The target is a YdhG-like domain-containing protein from Pseudomonadota, or possibly one domain of it.

Target sequence: MPRPDKTRFASHDQYIAAQTPTVQAILTEIQRRVETQVPEAVRCIGYNMPAFRRGKIFFYFAAFKKHIGIYPPVTADQALIASLAPFRGPKGNLSFRLDQPMPYELIAHVAEALAAQYCSDGSPPPRST

Its site is made mostly of strands and loops, and the starting design is a 63-residue minibinder with three helices.

Starting binder sequence: SEIEEEEEEFLEEQLEIAREILEENGASEKAIRKILEAHRRAWQENAAPFDEDDVLDLIEKLQ

This is the structural model for those sequences.
Amino acid sequence: MPRPDKTRFASHDQYIAAQTPTVQAILTEIQRRVETQVPEAVRCIGYNMPAFRRGKIFFYFAAFKKHIGIYPPVTADQALIASLAPFRGPKGNLSFRLDQPMPYELIAHVAEALAAQYCSDGSPPPRST
Amino acid sequence: SEIEEEEEEFLEEQLEIAREILEENGASEKAIRKILEAHRRAWQENAAPFDEDDVLDLIEKLQ
């Protein structure tokens, strides 16, 4: 059993249904945008968090009290990283506050970039060491 | 900060899940502690959860 005050989620639908109506709408739109941008993405749960995989998990998104967190950080697309500056923390983690407009198109670009970074279409990952 | 506090609570949830995976796969308590500390460090440095399959790979590495 998980801790008494924690629900173990088995699906995106279960996770989203547990949120407030405003957060439900936000998470549903993020889900739709990711699936449009990365059509081969498969929904899954990793570490009790809704995620997408294409083979490997490349995109996690979670609701907190005051923000949406998106993981892991983008590291390979400098133009995108620059566009993310208002939302990017010191470690590269992304925080999108619930009291601000949600930049869905930018989030979709993040999903595409992370899919390319972690889930190459059979190409070997870049190595420089 | 408020974001750091929320992410620390979330990290504890991740560590609980990782411990359950490790226990289900027969990891020793010593291996569990090493792997959870590595996960904590990776999260605190990069905000990047391990893929659950990566946790299992770490068991092999520590044996």

On the target, Y47, M49, Y60, F64 and Y71 offer aromatic and nonpolar surface, accompanied by the basic residues R8, K56, K65, K66 and K91. All structures and binding changes here are computed, not measured. Substitutions are made in the binder, and each variant is compared with its parent, the best design so far.

## Variant 1

With E to V at position 7 and E to Y at position 16, the variant is predicted to have lower affinity. Both sit in the first helix. E7 hydrogen-bonds to target N93, which a valine side chain cannot do, while E16 has no stable contact. The lost bond may matter, but the variant's pose is too uncertain to tell. The starting design remains the parent.

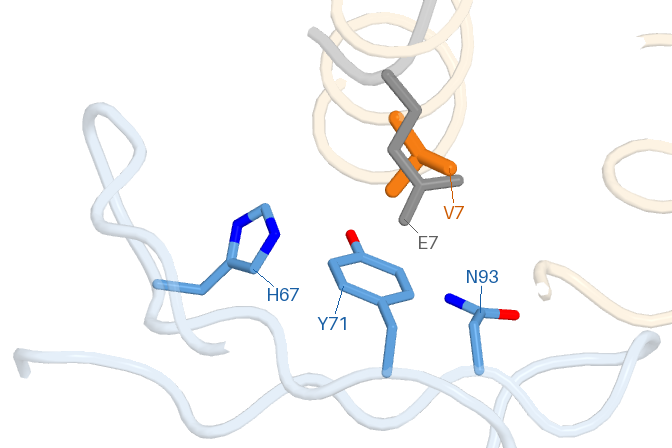
E to V at position 7 near target H67, Y71 and N93, with the old side chain gray, the new one orange and target residues blue. In every panel, a dashed line is a polar contact in that particular model; only those that persist from model to model count as bonds in the text.

## Variant 2

Given F to S at position 10, E to P at 16, I to T at 17 and E to Y at 45, the binder is expected to grip more loosely than the parent. No reliable pose emerges. F10 packs against target M49 and F64, and I17 against Y47 and N48, so small polar replacements probably give up useful nonpolar surface. Proline may also disrupt the first helix. Nothing is kept.

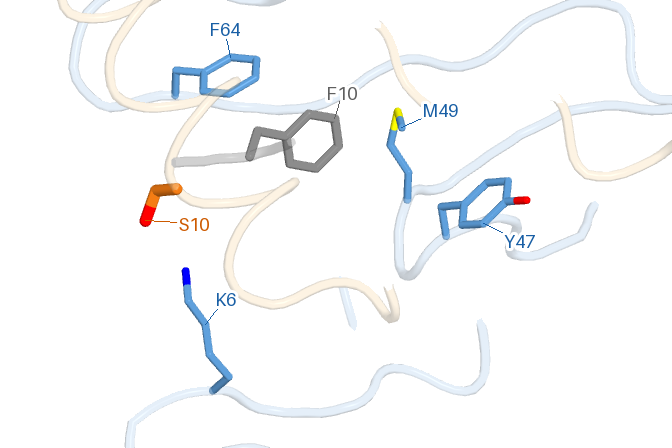
F to S at position 10, laid onto the parent's pose, with target K6, Y47, M49 and F64.

## Variant 3

The variant with E to L at position 6, E to Y at 16 and V to W at 55 behaves as a compromised binder in the model. E6 lies against target F64 and K65, where leucine would remove an acid from a lysine-bearing loop. V55, in the third helix, only grazes target Y47, and tryptophan may be hard to accommodate there. The pose is unresolved, and the parent stays.

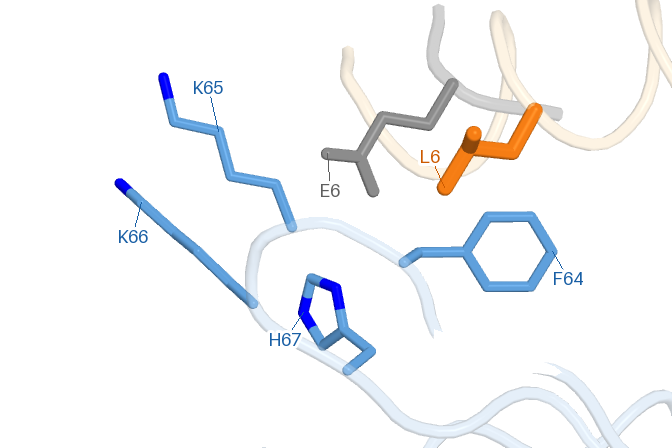
E to L at position 6, with target F64, K65, K66 and H67.

## Variant 4

For the binder carrying E to K at position 6 and Q to K at 14, predicted association is disfavored. The first substitution reverses a charge beside target K65, and the second makes a residue that rests on target Y47 positive. Repulsion from this basic site is a reasonable guess, though no dependable pose supports it. Both are dropped.

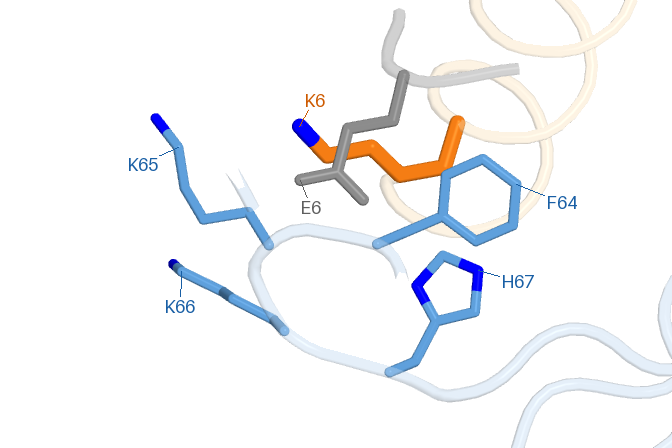
E to K at position 6, with target F64, K65, K66 and H67.

## Variant 5

With E to D at position 6 and A to G at 47, the binder is predicted to bind about as well as the parent. The shorter acid keeps target F64 but loses K65. In the loop after the second helix, G47 gives up alanine's packing on target N93, while binder E13 picks up target K6. These shifts may offset each other, and the parent is unchanged.

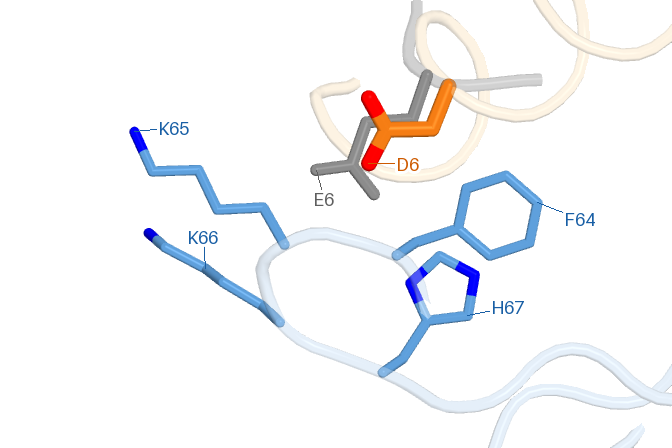
E to D at position 6, with target F64, K65, K66 and H67.

## Variant 6

Combining Q to R at position 44, A to R at 48 and P to M at 49 is predicted to enhance affinity. In the binder's loop, methionine keeps proline's contacts with target Y47, Y60 and Y71 and also reaches the target's own M49, plausibly filling this nonpolar patch better. R44 loses the backbone hydrogen bond to target K91, and R48 finds no stable partner.

Elsewhere, binder E7 gains a salt bridge to K91 and A47 packs against that lysine, while E52 lets go of target Y47. No single substitution can be credited, and all three enter the new parent.

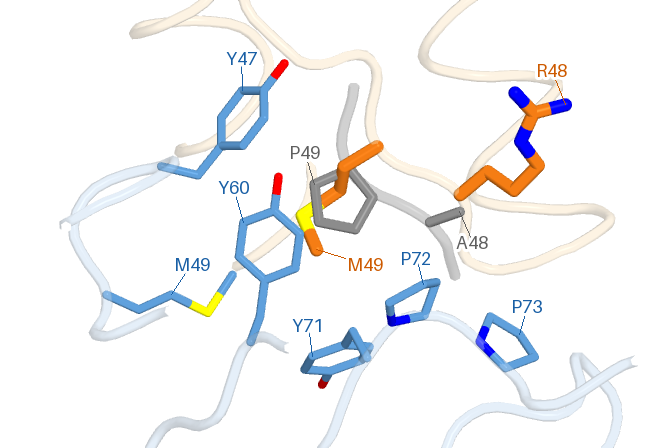
P to M at position 49 and A to R at 48, with target Y47, M49, Y60, Y71, P72 and P73.

## Variant 7

Once F to L at position 10 and D to E at 54 are made, the binder is expected to grip far more tightly. L10 keeps target M49 and Y71 but leaves F64, so an aromatic ring seems unnecessary here. In the third helix, D54 only brushes target K56, whereas glutamate, one carbon longer, packs against it and forms a salt bridge. Binder E13 also gains packing and a hydrogen bond with target N48. The added reach is an appealing explanation, but is not tested alone. Both carry forward.

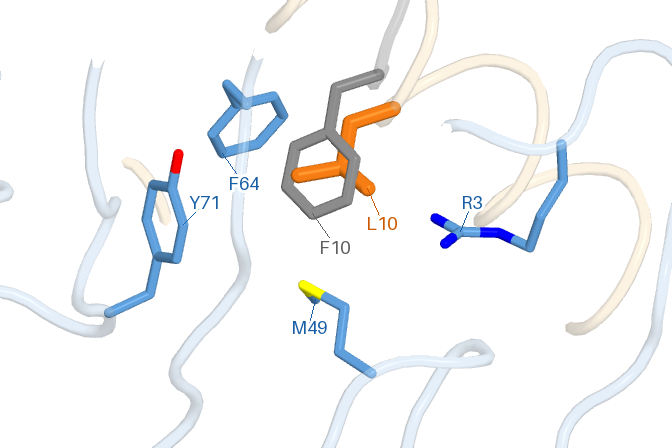
F to L at position 10, with target R3, M49, F64 and Y71.

## Variant 8

The variant with N to H at position 46 and E to P at 52 is modelled as a weaker binder. Like asparagine, H46 only skims target P73 and K91. P52 adds packing on target Y47 and I57, and binder D51 moves against target K56, but E54 loses both its packing and its salt bridge there. That loss may outweigh the gains. The parent stands.

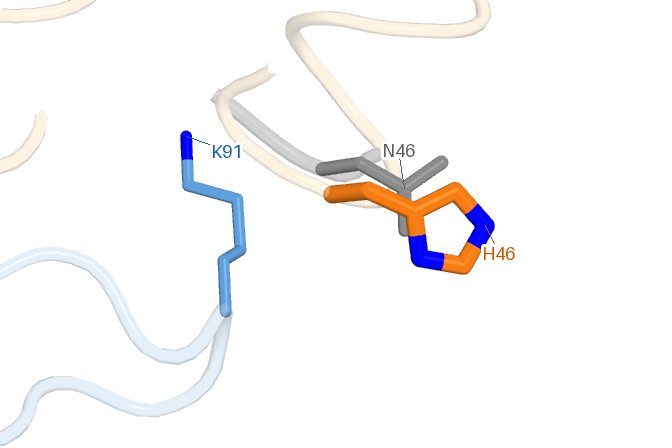
N to H at position 46, with target K91.

## Variant 9

For the binder carrying D to E at both positions 53 and 57, computed association is on par with the parent. These third-helix acids keep their charge and stay peripheral: E53 just reaches target K56, and E57 has no lasting contact. Binder E13 stops packing on target N48 at no evident cost. Neither substitution is adopted.

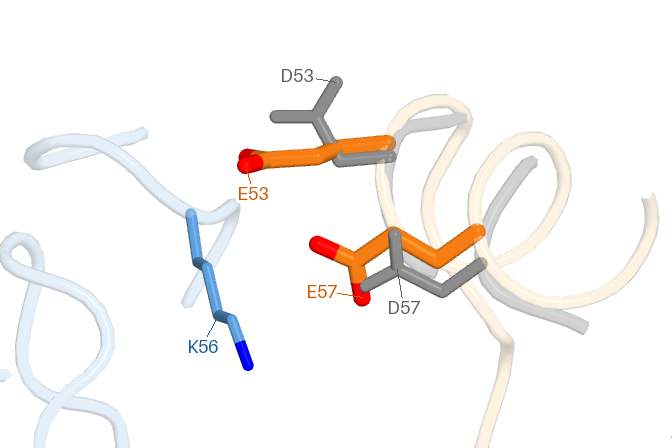
D to E at positions 53 and 57, with target K56.

## Variant 10

With E to P at position 52 and Q to N at 63, the binder is predicted to bind worse. P52 makes only glancing contact with target I57, and the terminal residue stays clear of the target. Again binder D51 settles against target K56 while E54 stops packing on it, which suggests that proline shifts this loop unhelpfully in this parent. The pair is set aside.

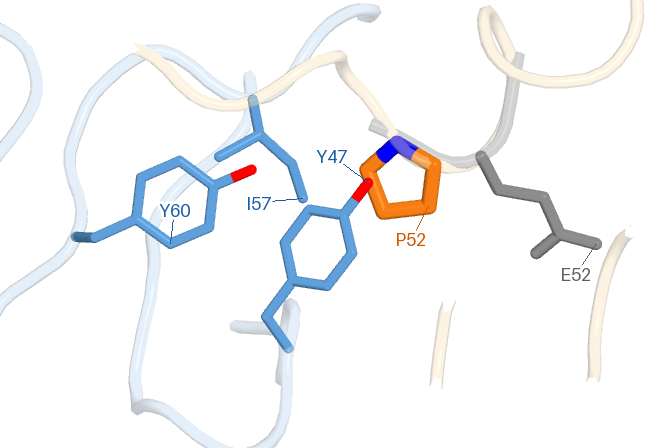
E to P at position 52, with target Y47, I57 and Y60.

## Variant 11

Together, E to Y at position 7, E to K at 13 and N to L at 46 are predicted to reduce affinity sharply. The complex has no trustworthy pose. In the parent, E7 pairs with target K91 and hydrogen-bonds to N93, E13 hydrogen-bonds to target N48, and N46 is marginal. Removing two engaged acids and adding a positive charge probably suits this basic surface poorly. None is retained.

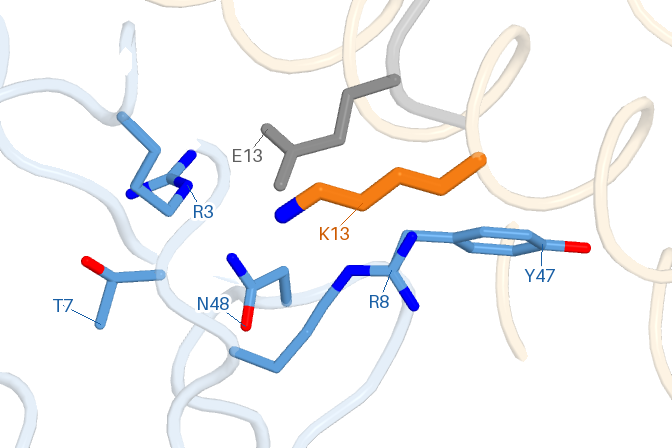
E to K at position 13, laid onto the parent's pose, with target R3, T7, R8, Y47 and N48.

## Variant 12

After E to D at position 6 and M to F at 49, the expected grip is far looser. D6 holds target F64 and meets H67, but loses the hydrogen bond to the K65 backbone. F49 keeps target M49, Y60 and Y71 but loses Y47, and binder E54 parts from target K56. Because D6 appears tolerated in variant 5, suspicion falls on the rigid ring at 49, although that comparison involves a different parent. Both are discarded.

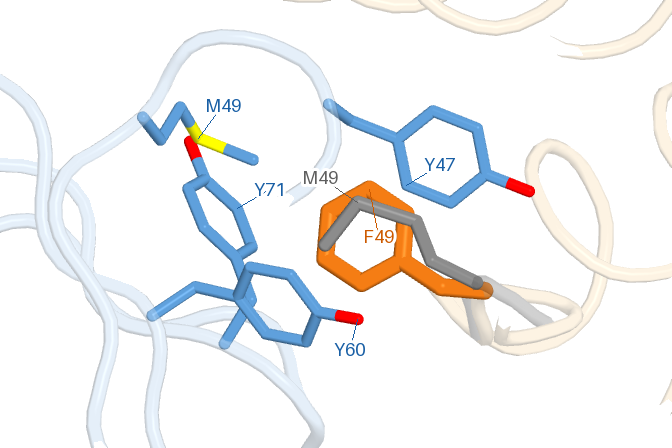
M to F at position 49, with target Y47, M49, Y60 and Y71.

## Variant 13

The variant with I to E at position 3, A to L at 47 and F to L at 50 behaves as a much poorer binder in the model. Position 3 still packs on target H67, and position 50 keeps its backbone hydrogen bond to target Y47. L47, however, barely meets target P73, where alanine packs on P73, K91 and N93. Binder E7 loses its bond to N93, and E13 and E54 lose packing, hinting that the interface sits less snugly overall. The parent is kept.

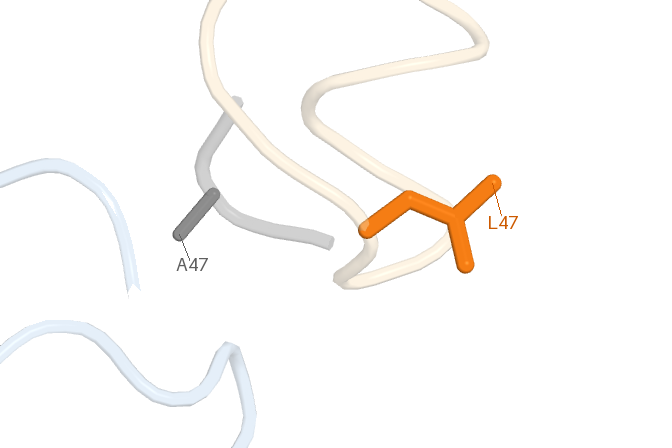
A to L at position 47, with the parent laid onto the new pose and no target residue near enough to draw.

## Variant 14

For the binder carrying E to L at position 6 and Q to L at 14, predicted association is strongly disfavored. Leucine's side chain cannot replace the hydrogen bond from E6 to the target K65 backbone, and the other substitution alters packing on target Y47. As in the earlier variants lacking an acid at 6, no convincing pose forms, but position 6 never changes alone. Neither goes forward.

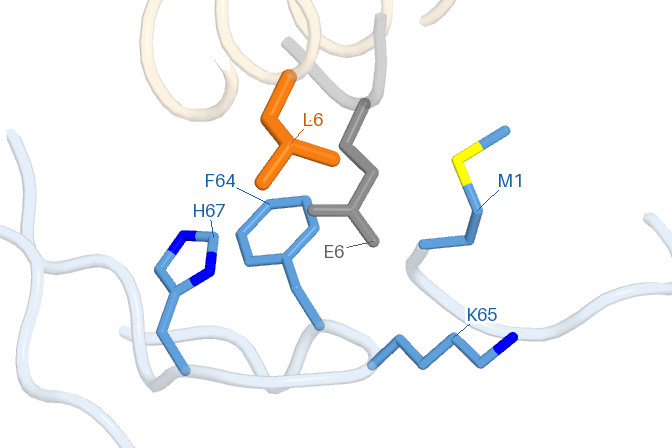
E to L at position 6, with target M1, F64, K65 and H67.

## Variant 15

With Q to L at position 14 and A to F at 47, the binder is predicted to bind less well. L14 still rests on target Y47. F47 keeps alanine's contacts and adds target Y71, and binder R44 regains the backbone bond to target K91. Against that, binder E7 loses its salt bridge to K91, while E13 and E54 lose packing on target N48 and K56. Either substitution could be responsible, and the parent stays.

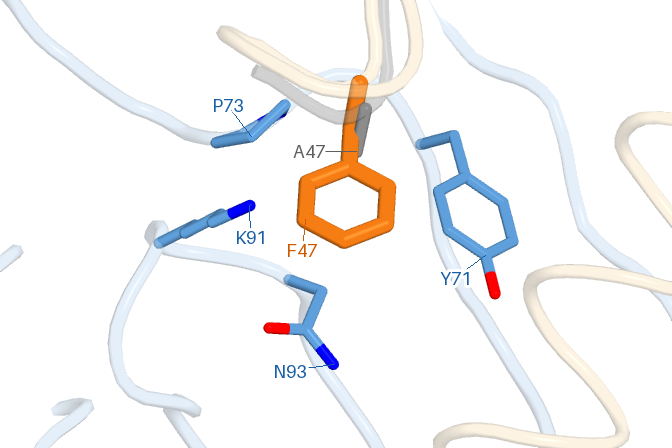
A to F at position 47, with target Y71, P73, K91 and N93.

## Variant 16

Pairing E to N at position 45 with R to W at 48 is predicted to lower affinity substantially. E45, in the second helix, only grazes target K91. R48 packs on target Y118 despite lying near the like-charged K56. Tryptophan removes that repulsion but may be too bulky, and losing the acid could also hurt. The pose is too uncertain to decide, and both are rejected.

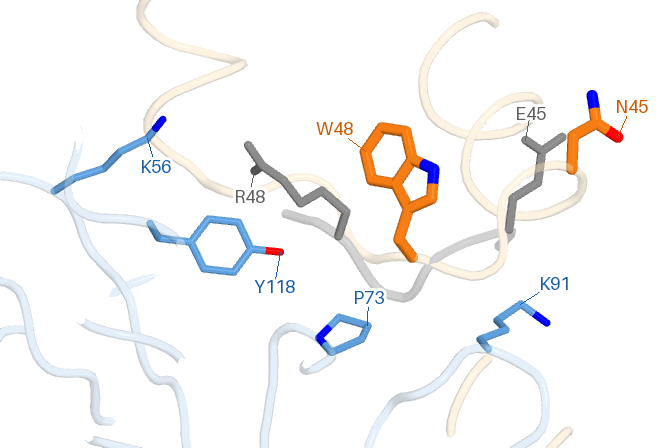
R to W at position 48 and E to N at 45, with target K56, P73, K91 and Y118.

## Variant 17

Once A to L at position 18, A to F at 47, E to P at 52 and Q to N at 63 are made, the binder is expected to grip more tightly. F47 spans target Y71, P73, K91 and N93. L18 and P52 only brush target Y47 and I57, respectively, and N63 stays unengaged. Binder E7 trades its K91 salt bridge for a hydrogen bond to target Y71, R44 bonds to K91 through the backbone, and L10 reaches target F64. Binder L10 and M49 both leave Y71.

Three of these substitutions appear in the less favorable variants 10 and 15, so their effect seems to depend on context. Retaining Q14 or adding L18 may matter, but the contacts do not settle it. All four carry forward.

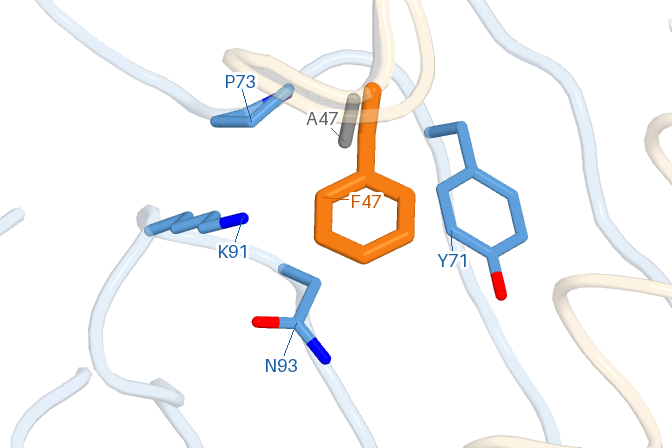
A to F at position 47, with target Y71, P73, K91 and N93.

## Variant 18

The variant with I to K at position 21 and D to E at 53 is modelled as an improved binder. Neither position holds a contact with the target, before or after. Instead, binder P52 now packs on target Y47 and I57, and E54 on target K56. Any effect is presumably indirect, perhaps through the seating of the helices. Both are kept.

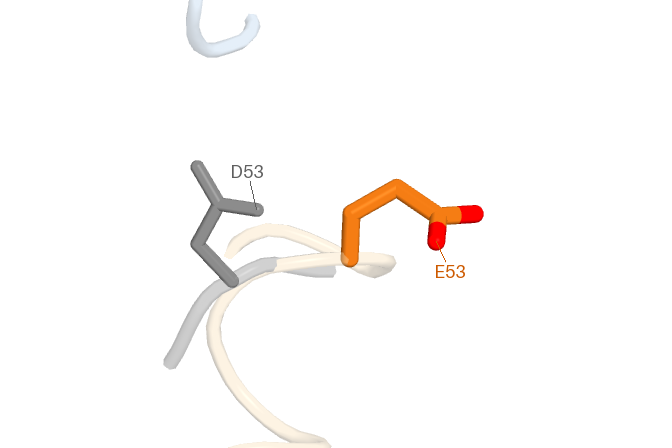
D to E at position 53, with the parent laid onto the new pose and no target residue near enough to draw.

## What the predictions favor

Variant 18 is the best design overall, with a confidently modelled interface and predicted binding far better than the start's.

Final binder sequence: SEIEEEEEELLEEQLEILREKLEENGASEKAIRKILEAHRRAWRENFRMFDPEEVLDLIEKLN

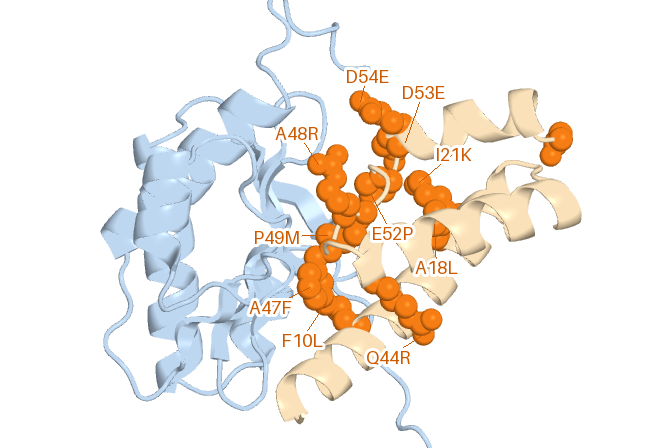
The final complex, with the target pale blue, the binder pale orange and side chains that differ from the start as orange spheres.

The predictions favor a nonpolar center with well-fitted side chains: binder L10 against target M49 and F64, a flexible methionine at 49 against target Y47, M49 and Y60, and W43 and F47 against target Y71. Target Y47 also receives binder Q14, I17, H39 and P52, plus a backbone hydrogen bond from F50.

Around this center, they favor acids able to reach polar and basic partners. Binder E6 bonds to the target K65 backbone, E7 to Y71 and N93, E13 to K6 and N48, and E54 to K56, while E2 and E20 pair with target K66 and R8. Binder R48 is a useful-looking exception, bonding to target Y118.

The predictions argue against removing the acids at 6, 7 or 13, placing small polar residues at 10 and 17, introducing aromatic rings at 48 or 49, and loosening E54 from target K56. F47 and P52 are favored only in combination with other changes. Since every variant alters several positions, these preferences remain inferences from groups of substitutions.